The target is an SCP2 domain-containing protein from unclassified Euryarchaeota.

Target sequence: METFVPSPGTTMVQYFTTAFFEELAGRLNGDADWTKKAGNITAKLVLTCADRKQSFLLDIQAGKVSASEVSPDVPADFKFEGNYDAWSTLGRGEKDFQSLVMGGKLRFRGSMPKIMAIMGQMNRITALAQQVPKEF

Starting antibody Fv, its heavy and light chains each numbered sequentially: VH: QVQLVQSGAEVKKPGASVKVSCKASGYTFTNYEMHWVRQAPGQGLEWMGYIYESWGETKYNEKFKGKATMTSDTSASTAYMELSSLRSDDTAVYYCARQHFGGNGLDYWGQGTTVTVSS VL: DIVMTQSPSTLSASVGDRVTITCKASQSIIEMLAWYQQKPGKAPKLLISDATSLQSGVPSRFSGSGSGTEFTLTISSLQPDDFATYFCQQDNDFRTTFGQGTKLEIK

In silico complex, binder last:
């Protein structure tokens, strides 16, 4: 049985907040797998927690990721919306991104062919998001 | 096959209300937004709002807030749009339409319901 | 709200012509633009999603292009069935905005 114990210097953030997405962006920028696979990606992702009325931009410029809190109306290549409990199942690794979208718990706007073409990179974002030390 | 079937035409007097229905079949009703779009005679398309039952959300075009009320009966796979305090400029065809799953846009539309408001 | 402006408002053309309809957004919508065809007395029909993705059953003479703020619907060789009104639509902000429409008439 494995338990999570933060190391000295580990930041604990509240899930699905500015601090969470800033930590995620930093982890992506330092991740060797992401840097190798995502260097040609330029895209804007807006992620919305609908019941908390908070939206965050992951701005990817040639693989370099920045994060900020934004209006849900900001133009983006891909937009995902869901309630906090749906996002939390993703953040805990209980459900994957595709199953939440197919089940209607997260809804999507954007080009399906284009998101499918970068699904491996999207999965890496999800994997690192799950690794961020966080409280729900 | 996806199908959206709307209730029949209505003739109303000013001040009355009307409730238009849209029965969906051929898909999982709660997994898709259901939008309402109006078209006044000889005019373009005007978005009114949507209902999304997967988490109980409605969103209205500000122009129709207070005028339109969108509800649904998930056990009957039916969306409703009620218009209150009807005026002659509410005369239009009202469509229900489903959000396209694989991209943007509205991929299936009801046949439309004509609402005529005349004194 | 994002305003969608179509041009021209009316277009006269003959069977066999190549026609182009333009849609401009008041701010970037990236590629979140749809095109519809509507015939008198009928509901609109989705032709193109995501600016370029042709819907199933739509003839290949229809194509879409553009990104950002400017978008084009092209019919490469006009057929009698294509005389209709065409609408663009954006939903980048989870709010839907339609262009005012372009009526394509027989010359």

All structures and binding effects here are computed predictions, not measurements.

Q: Is heavy p.Asn104Phe + light p.Asn92Phe + light p.Phe94Trp expected to increase affinity for the target?

A: No; a large decrease is expected. In the starting design, light Asn92 in CDR-L3 hydrogen-bonds to target Lys79, light Phe94 lies against target Lys79, Glu81, Arg107 and Arg109, and heavy Asn104 has no consistent contact. The variant cannot be placed reliably on the target, so its contacts offer no explanation. The starting design remains the incumbent.

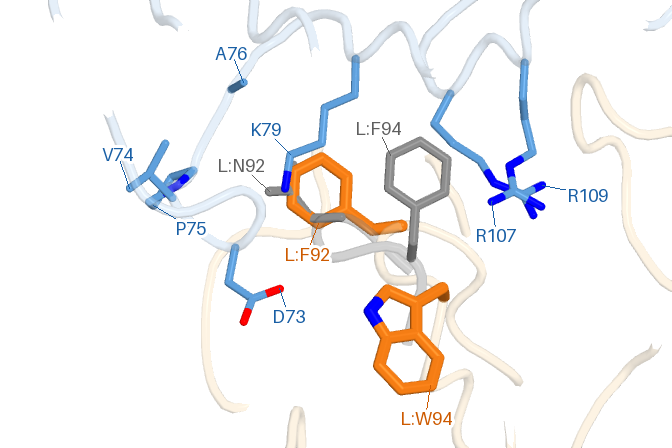
Light p.Asn92Phe + light p.Phe94Trp near target Lys79, Arg107 and Arg109, with old side chains gray, new ones orange and target residues blue. Here and below, any dashes link polar atoms that lie close in one sampled model; some don't hold up in repeat predictions, and the text doesn't count them.

Q: Is light p.Ile30Thr + light p.Asp93Asn predicted to reduce binding?

A: No, it is predicted to increase it. In CDR-L1, Thr30 still touches target Pro75 and Ala76, trading contact with Asp77 for a hydrogen bond to the Ala76 backbone. In CDR-L3, Asn93 stays against target Asp73 without the old negative charge. Either the added bond or the relief of repulsion could account for the gain, and both substitutions enter the incumbent.

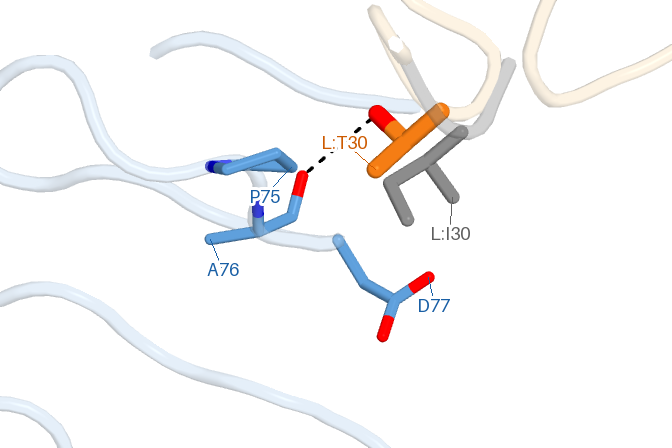
Light p.Ile30Thr beside target Pro75, Ala76 and Asp77.

Q: What is the modelled net effect when the incumbent acquires heavy p.Tyr50Asp?

A: A net gain in predicted binding. This CDR-H2 tyrosine rests against target Arg107 and hydrogen-bonds to it, whereas aspartate forms a salt bridge. Charge pairing here probably suits the arginine better, even though heavy Glu57 loses its own bridge to it. The substitution is kept.

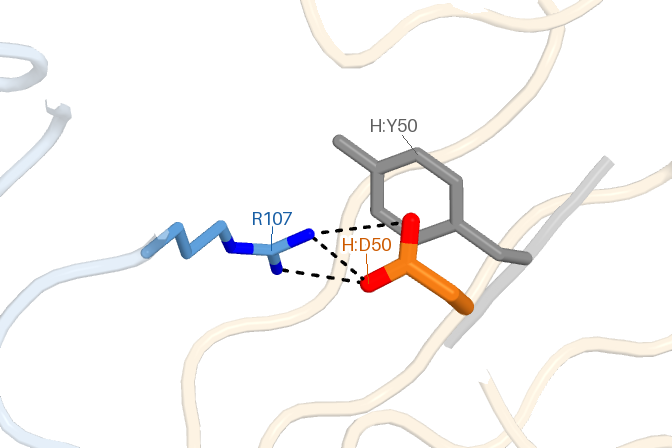
Heavy p.Tyr50Asp beside target Arg107.

Q: Might the heavy p.Trp55Asp + heavy p.Gln99Phe + light p.Asn92Tyr variant be expected to bind more poorly?

A: Yes, poorer binding is expected. Heavy Trp55 covers target Gly82 and Asn83, while aspartate only grazes Asn83. Heavy Phe99 cannot keep glutamine's hydrogen bond to target Arg109. Light Tyr92 bonds to the target Ala76 backbone, giving up bonds to Asp73 and Lys79. This variant cannot tell these losses apart, and the incumbent stays.

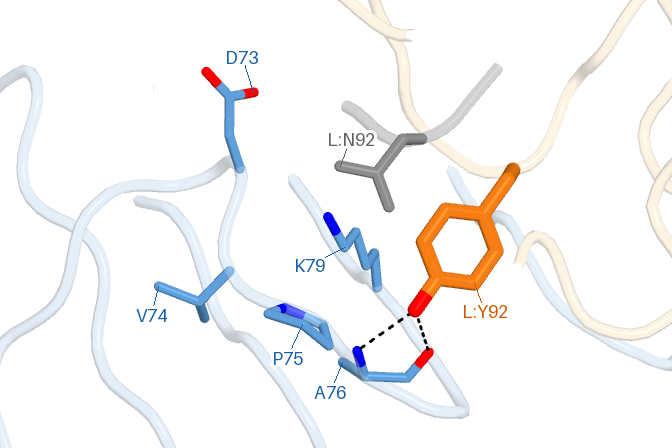
Light p.Asn92Tyr near target Asp73, Ala76 and Lys79.

Q: Would heavy p.Gln99Phe alone be predicted to mature affinity?

A: No, computed affinity stays about flat, and the incumbent stands. This CDR-H3 position loses its hydrogen bond to target Arg109 but still lies against it. The bond seems dispensable, which points toward heavy Asp55, light Tyr92 or the combination as the source of the previous loss.

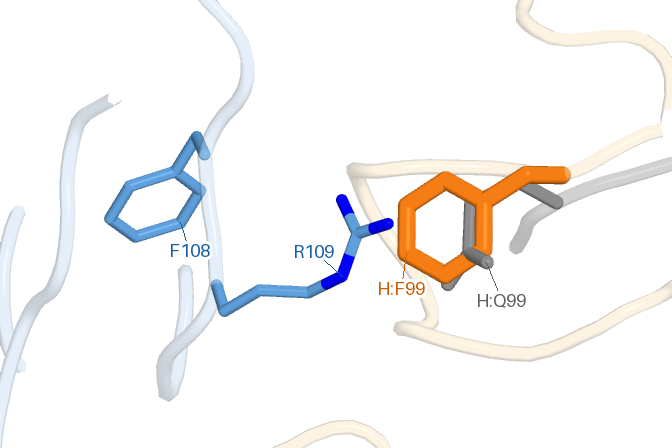
Heavy p.Gln99Phe beside target Phe108 and Arg109.

Q: Is the heavy p.Gln99Tyr variant predicted to bind more strongly?

A: No, it appears comparable. Like phenylalanine, tyrosine leans on target Arg109 without a hydrogen bond, despite its hydroxyl. Heavy Phe101 also slips away from target Val101. A ring seems a roughly even exchange for the amide, and glutamine stays.

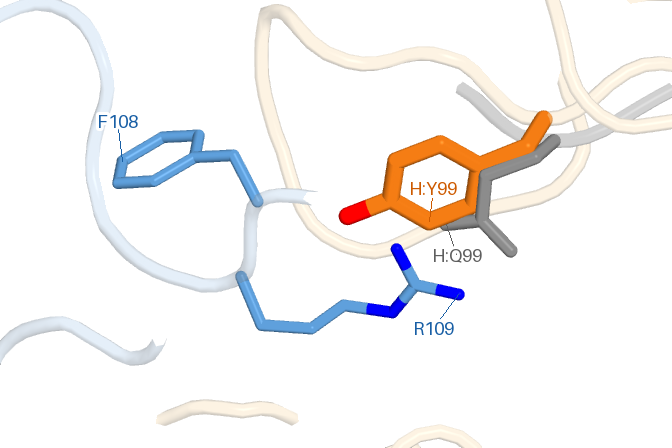
Heavy p.Gln99Tyr beside target Phe108 and Arg109.

Q: Is heavy p.Gly102Met + light p.Ser28Asn + light p.Phe94Trp expected to increase affinity?

A: No; little change is expected. Heavy Met102 settles against target Met112, which glycine only brushes, and light Asn28 touches target Pro75 as serine does. Light Trp94 keeps phenylalanine's contacts except target Phe80. The variant is not adopted, but it suggests that Trp94 alone does not explain the first variant's large loss.

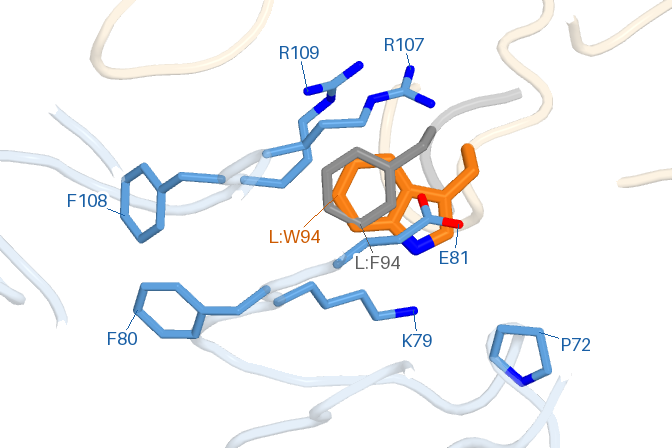
Light p.Phe94Trp among target Lys79, Phe80, Glu81, Arg107 and Arg109.

Q: Does light p.Gln27Lys reduce predicted binding?

A: No, predicted binding holds. In CDR-L1, glutamine's hydrogen bond to the target Asp73 backbone gives way to a salt bridge with the same residue. Charged groups pay a price for shedding water, which may offset the attraction. The incumbent is unchanged.

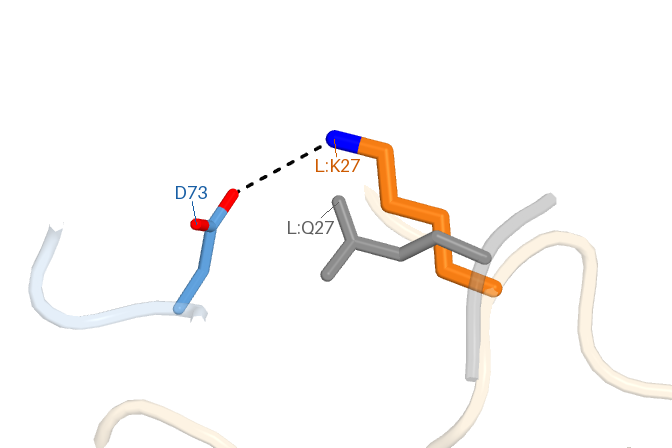
Light p.Gln27Lys beside target Asp73.

Q: What is the computed net effect of heavy p.Asn31Gly + heavy p.Trp55Gln + heavy p.Phe101Tyr?

A: Essentially no net effect on predicted binding. Heavy Gly31 gives up only glancing contacts, and heavy Tyr101 keeps target Met102 and Met112 while losing Val101. Heavy Gln55 leaves target Gly82 and Asn83 to bond with the Lys105 backbone, and heavy Glu57 regains its bridge to target Arg107. Gains and losses plausibly cancel, and nothing is carried forward.

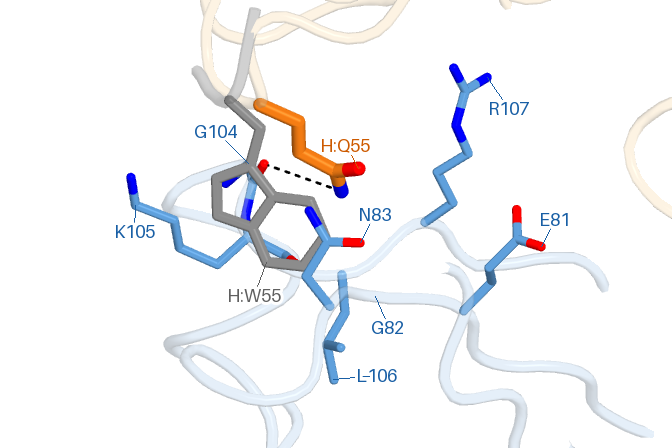
Heavy p.Trp55Gln near target Gly82, Asn83 and Lys105.

Q: Might the light p.Gln27Arg variant be expected to bind more poorly?

A: No; binding is expected to be similar. Arginine, like lysine, replaces the backbone hydrogen bond with a salt bridge to target Asp73, while light Asn93 loses touch with that aspartate. A positive charge seems to add little here, so the incumbent keeps glutamine.

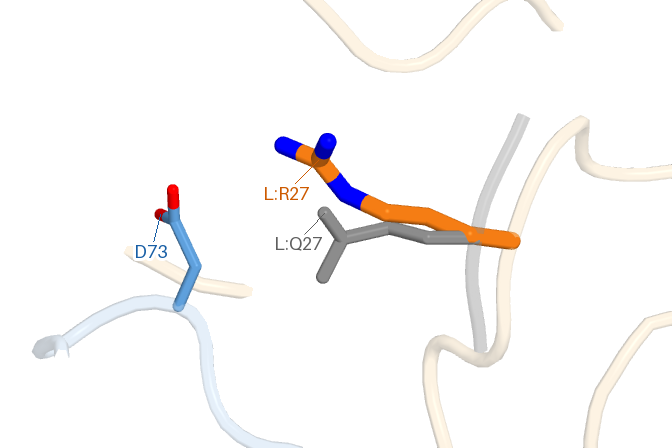
Light p.Gln27Arg beside target Asp73.

Q: Would heavy p.Lys59Asn + light p.Thr30Trp be predicted to mature affinity?

A: No, it sharply erodes predicted affinity. In CDR-H2, Lys59 pairs with target Glu81 and lies along Arg107; asparagine loses the salt bridge and hardly reaches the arginine. Light Trp30 hydrogen-bonds to target Asp77 instead of the Ala76 backbone. Either substitution could be costly, and both are discarded.

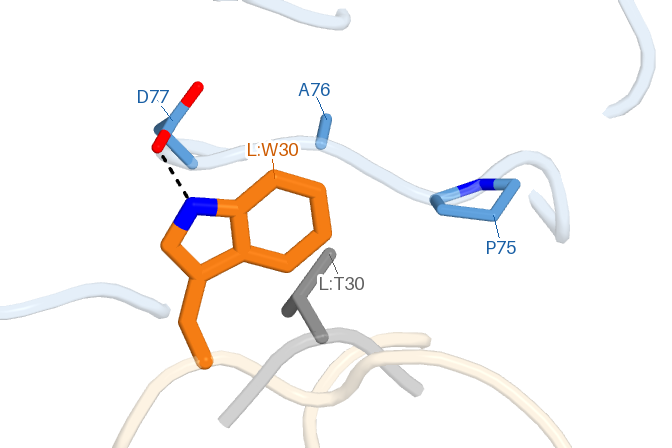
Light p.Thr30Trp beside target Pro75, Ala76 and Asp77.

Q: Is the heavy p.Trp55Glu + heavy p.Phe101Trp + light p.Thr30Ile variant predicted to bind more strongly?

A: No, it is predicted to bind more weakly. Heavy Glu55 gains a salt bridge to target Lys105 but leaves Gly82 and Asn83. Heavy Trp101 loses target Val101, and light Ile30 lacks the hydroxyl to bond with the target Ala76 backbone. The new charge pair apparently cannot make up the difference, and the incumbent stays.

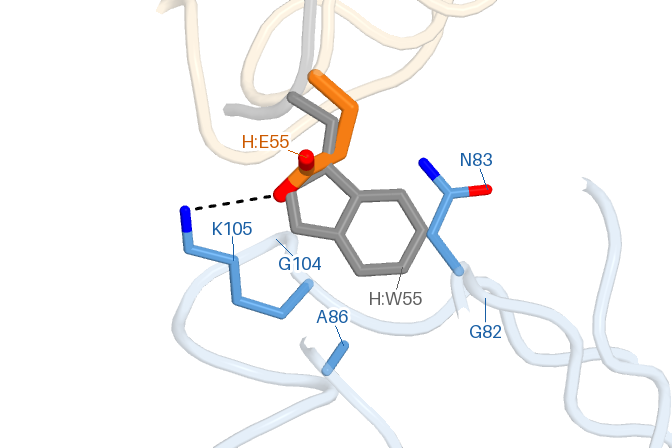
Heavy p.Trp55Glu near target Gly82, Asn83 and Lys105.

Q: Is light p.Thr30Tyr + light p.Asn92Tyr expected to increase affinity?

A: No; a decrease is expected. Light Tyr30 touches target Ala76 and Asp77 but loses Pro75 and the backbone hydrogen bond. Light Tyr92 bonds to that Ala76 backbone instead, again abandoning bonds to target Asp73 and Lys79. This stretch of the target seems to prefer small polar partners, which the incumbent retains.

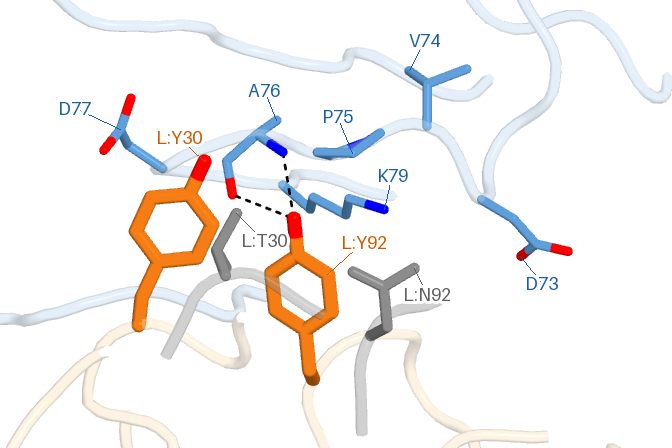
Light p.Thr30Tyr + light p.Asn92Tyr near target Asp73, Pro75, Ala76, Asp77 and Lys79.

Q: Does heavy p.Tyr52Phe + heavy p.Glu57Ser + heavy p.Phe101Lys reduce modelled binding?

A: No, modelled binding increases. Heavy Phe52 keeps tyrosine's contacts with target Gly104 and Arg107. Heavy Ser57 hydrogen-bonds to that arginine, which the incumbent's glutamate only skims. Heavy Lys101 keeps target Met102, leaves Met112 and bonds to the Val101 backbone. The new hydrogen bonds are plausible causes, though no substitution is tested alone. This variant becomes the incumbent.

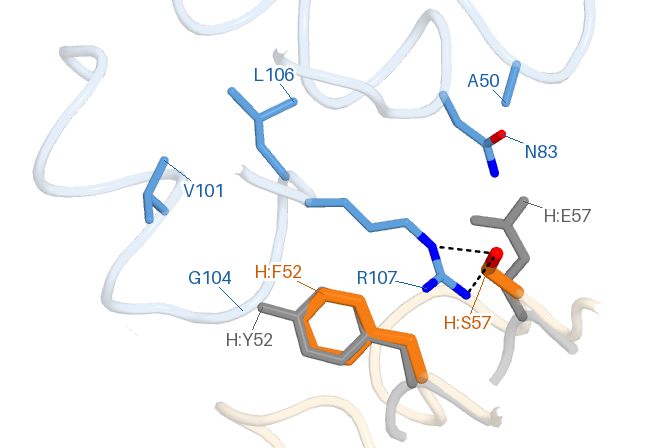
Heavy p.Tyr52Phe + heavy p.Glu57Ser near target Asn83, Gly104 and Arg107.

Q: What is the predicted net effect of heavy p.His35Asp + heavy p.Lys59Arg + light p.Thr30Ile?

A: A net loss in predicted binding. In CDR-H1, Asp35 loses histidine's faint contact with target Arg109. Heavy Arg59 keeps the bridge to target Glu81 but no longer rests on Arg107, although their like charges stay close. Light Ile30 again forfeits the bond to target Ala76, and heavy Trp55 loses target Ala50, Glu81 and Arg107. Any of these may contribute, and the incumbent stands.

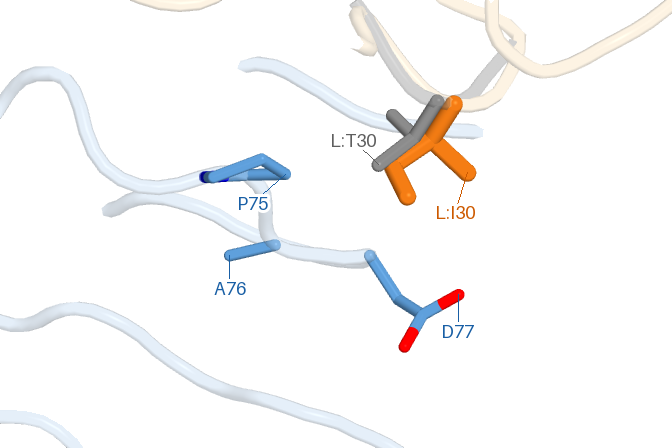
Light p.Thr30Ile beside target Pro75, Ala76 and Asp77.

The best design overall carries heavy p.Tyr50Asp + heavy p.Tyr52Phe + heavy p.Glu57Ser + heavy p.Phe101Lys + light p.Ile30Thr + light p.Asp93Asn. It is predicted to bind far better than the starting design, with a confidently modelled interface.

Final sequence: VH: QVQLVQSGAEVKKPGASVKVSCKASGYTFTNYEMHWVRQAPGQGLEWMGDIFESWGSTKYNEKFKGKATMTSDTSASTAYMELSSLRSDDTAVYYCARQHKGGNGLDYWGQGTTVTVSS VL: DIVMTQSPSTLSASVGDRVTITCKASQSITEMLAWYQQKPGKAPKLLISDATSLQSGVPSRFSGSGSGTEFTLTISSLQPDDFATYFCQQDNNFRTTFGQGTKLEIK

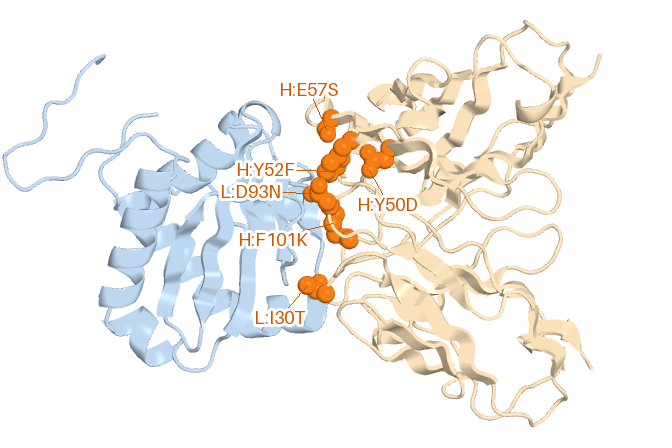
The whole final complex, with the target pale blue, the binder pale orange and side chains that differ from the start as orange spheres.

What, then, does this target want? The predictions favor acidic partners for its strand residues Arg107 and Arg109: heavy Asp50 for the former, light Asp91 for the latter and heavy Glu33 for both. Only Asp50 has its benefit shown in isolation. Aromatic side chains at heavy 52, heavy 55 and light 94 supply the surrounding packing, while heavy Lys59 pairs with target Glu81. Hydrogen bonds from heavy Ser57 and Lys101 accompany a further gain.

Along the target loop from Asp73 to Asp77, the predictions favor small, neutral, polar residues: light Thr30, Asn92 and Asn93. Heavy 99 tolerates phenylalanine or tyrosine, and light 27 a positive charge, without predicted benefit. On the evidence of combined substitutions, the predictions favor avoiding acids at light 93 and heavy 55, replacement of heavy Lys59, aromatic rings at light 92, and isoleucine or aromatic rings at light 30.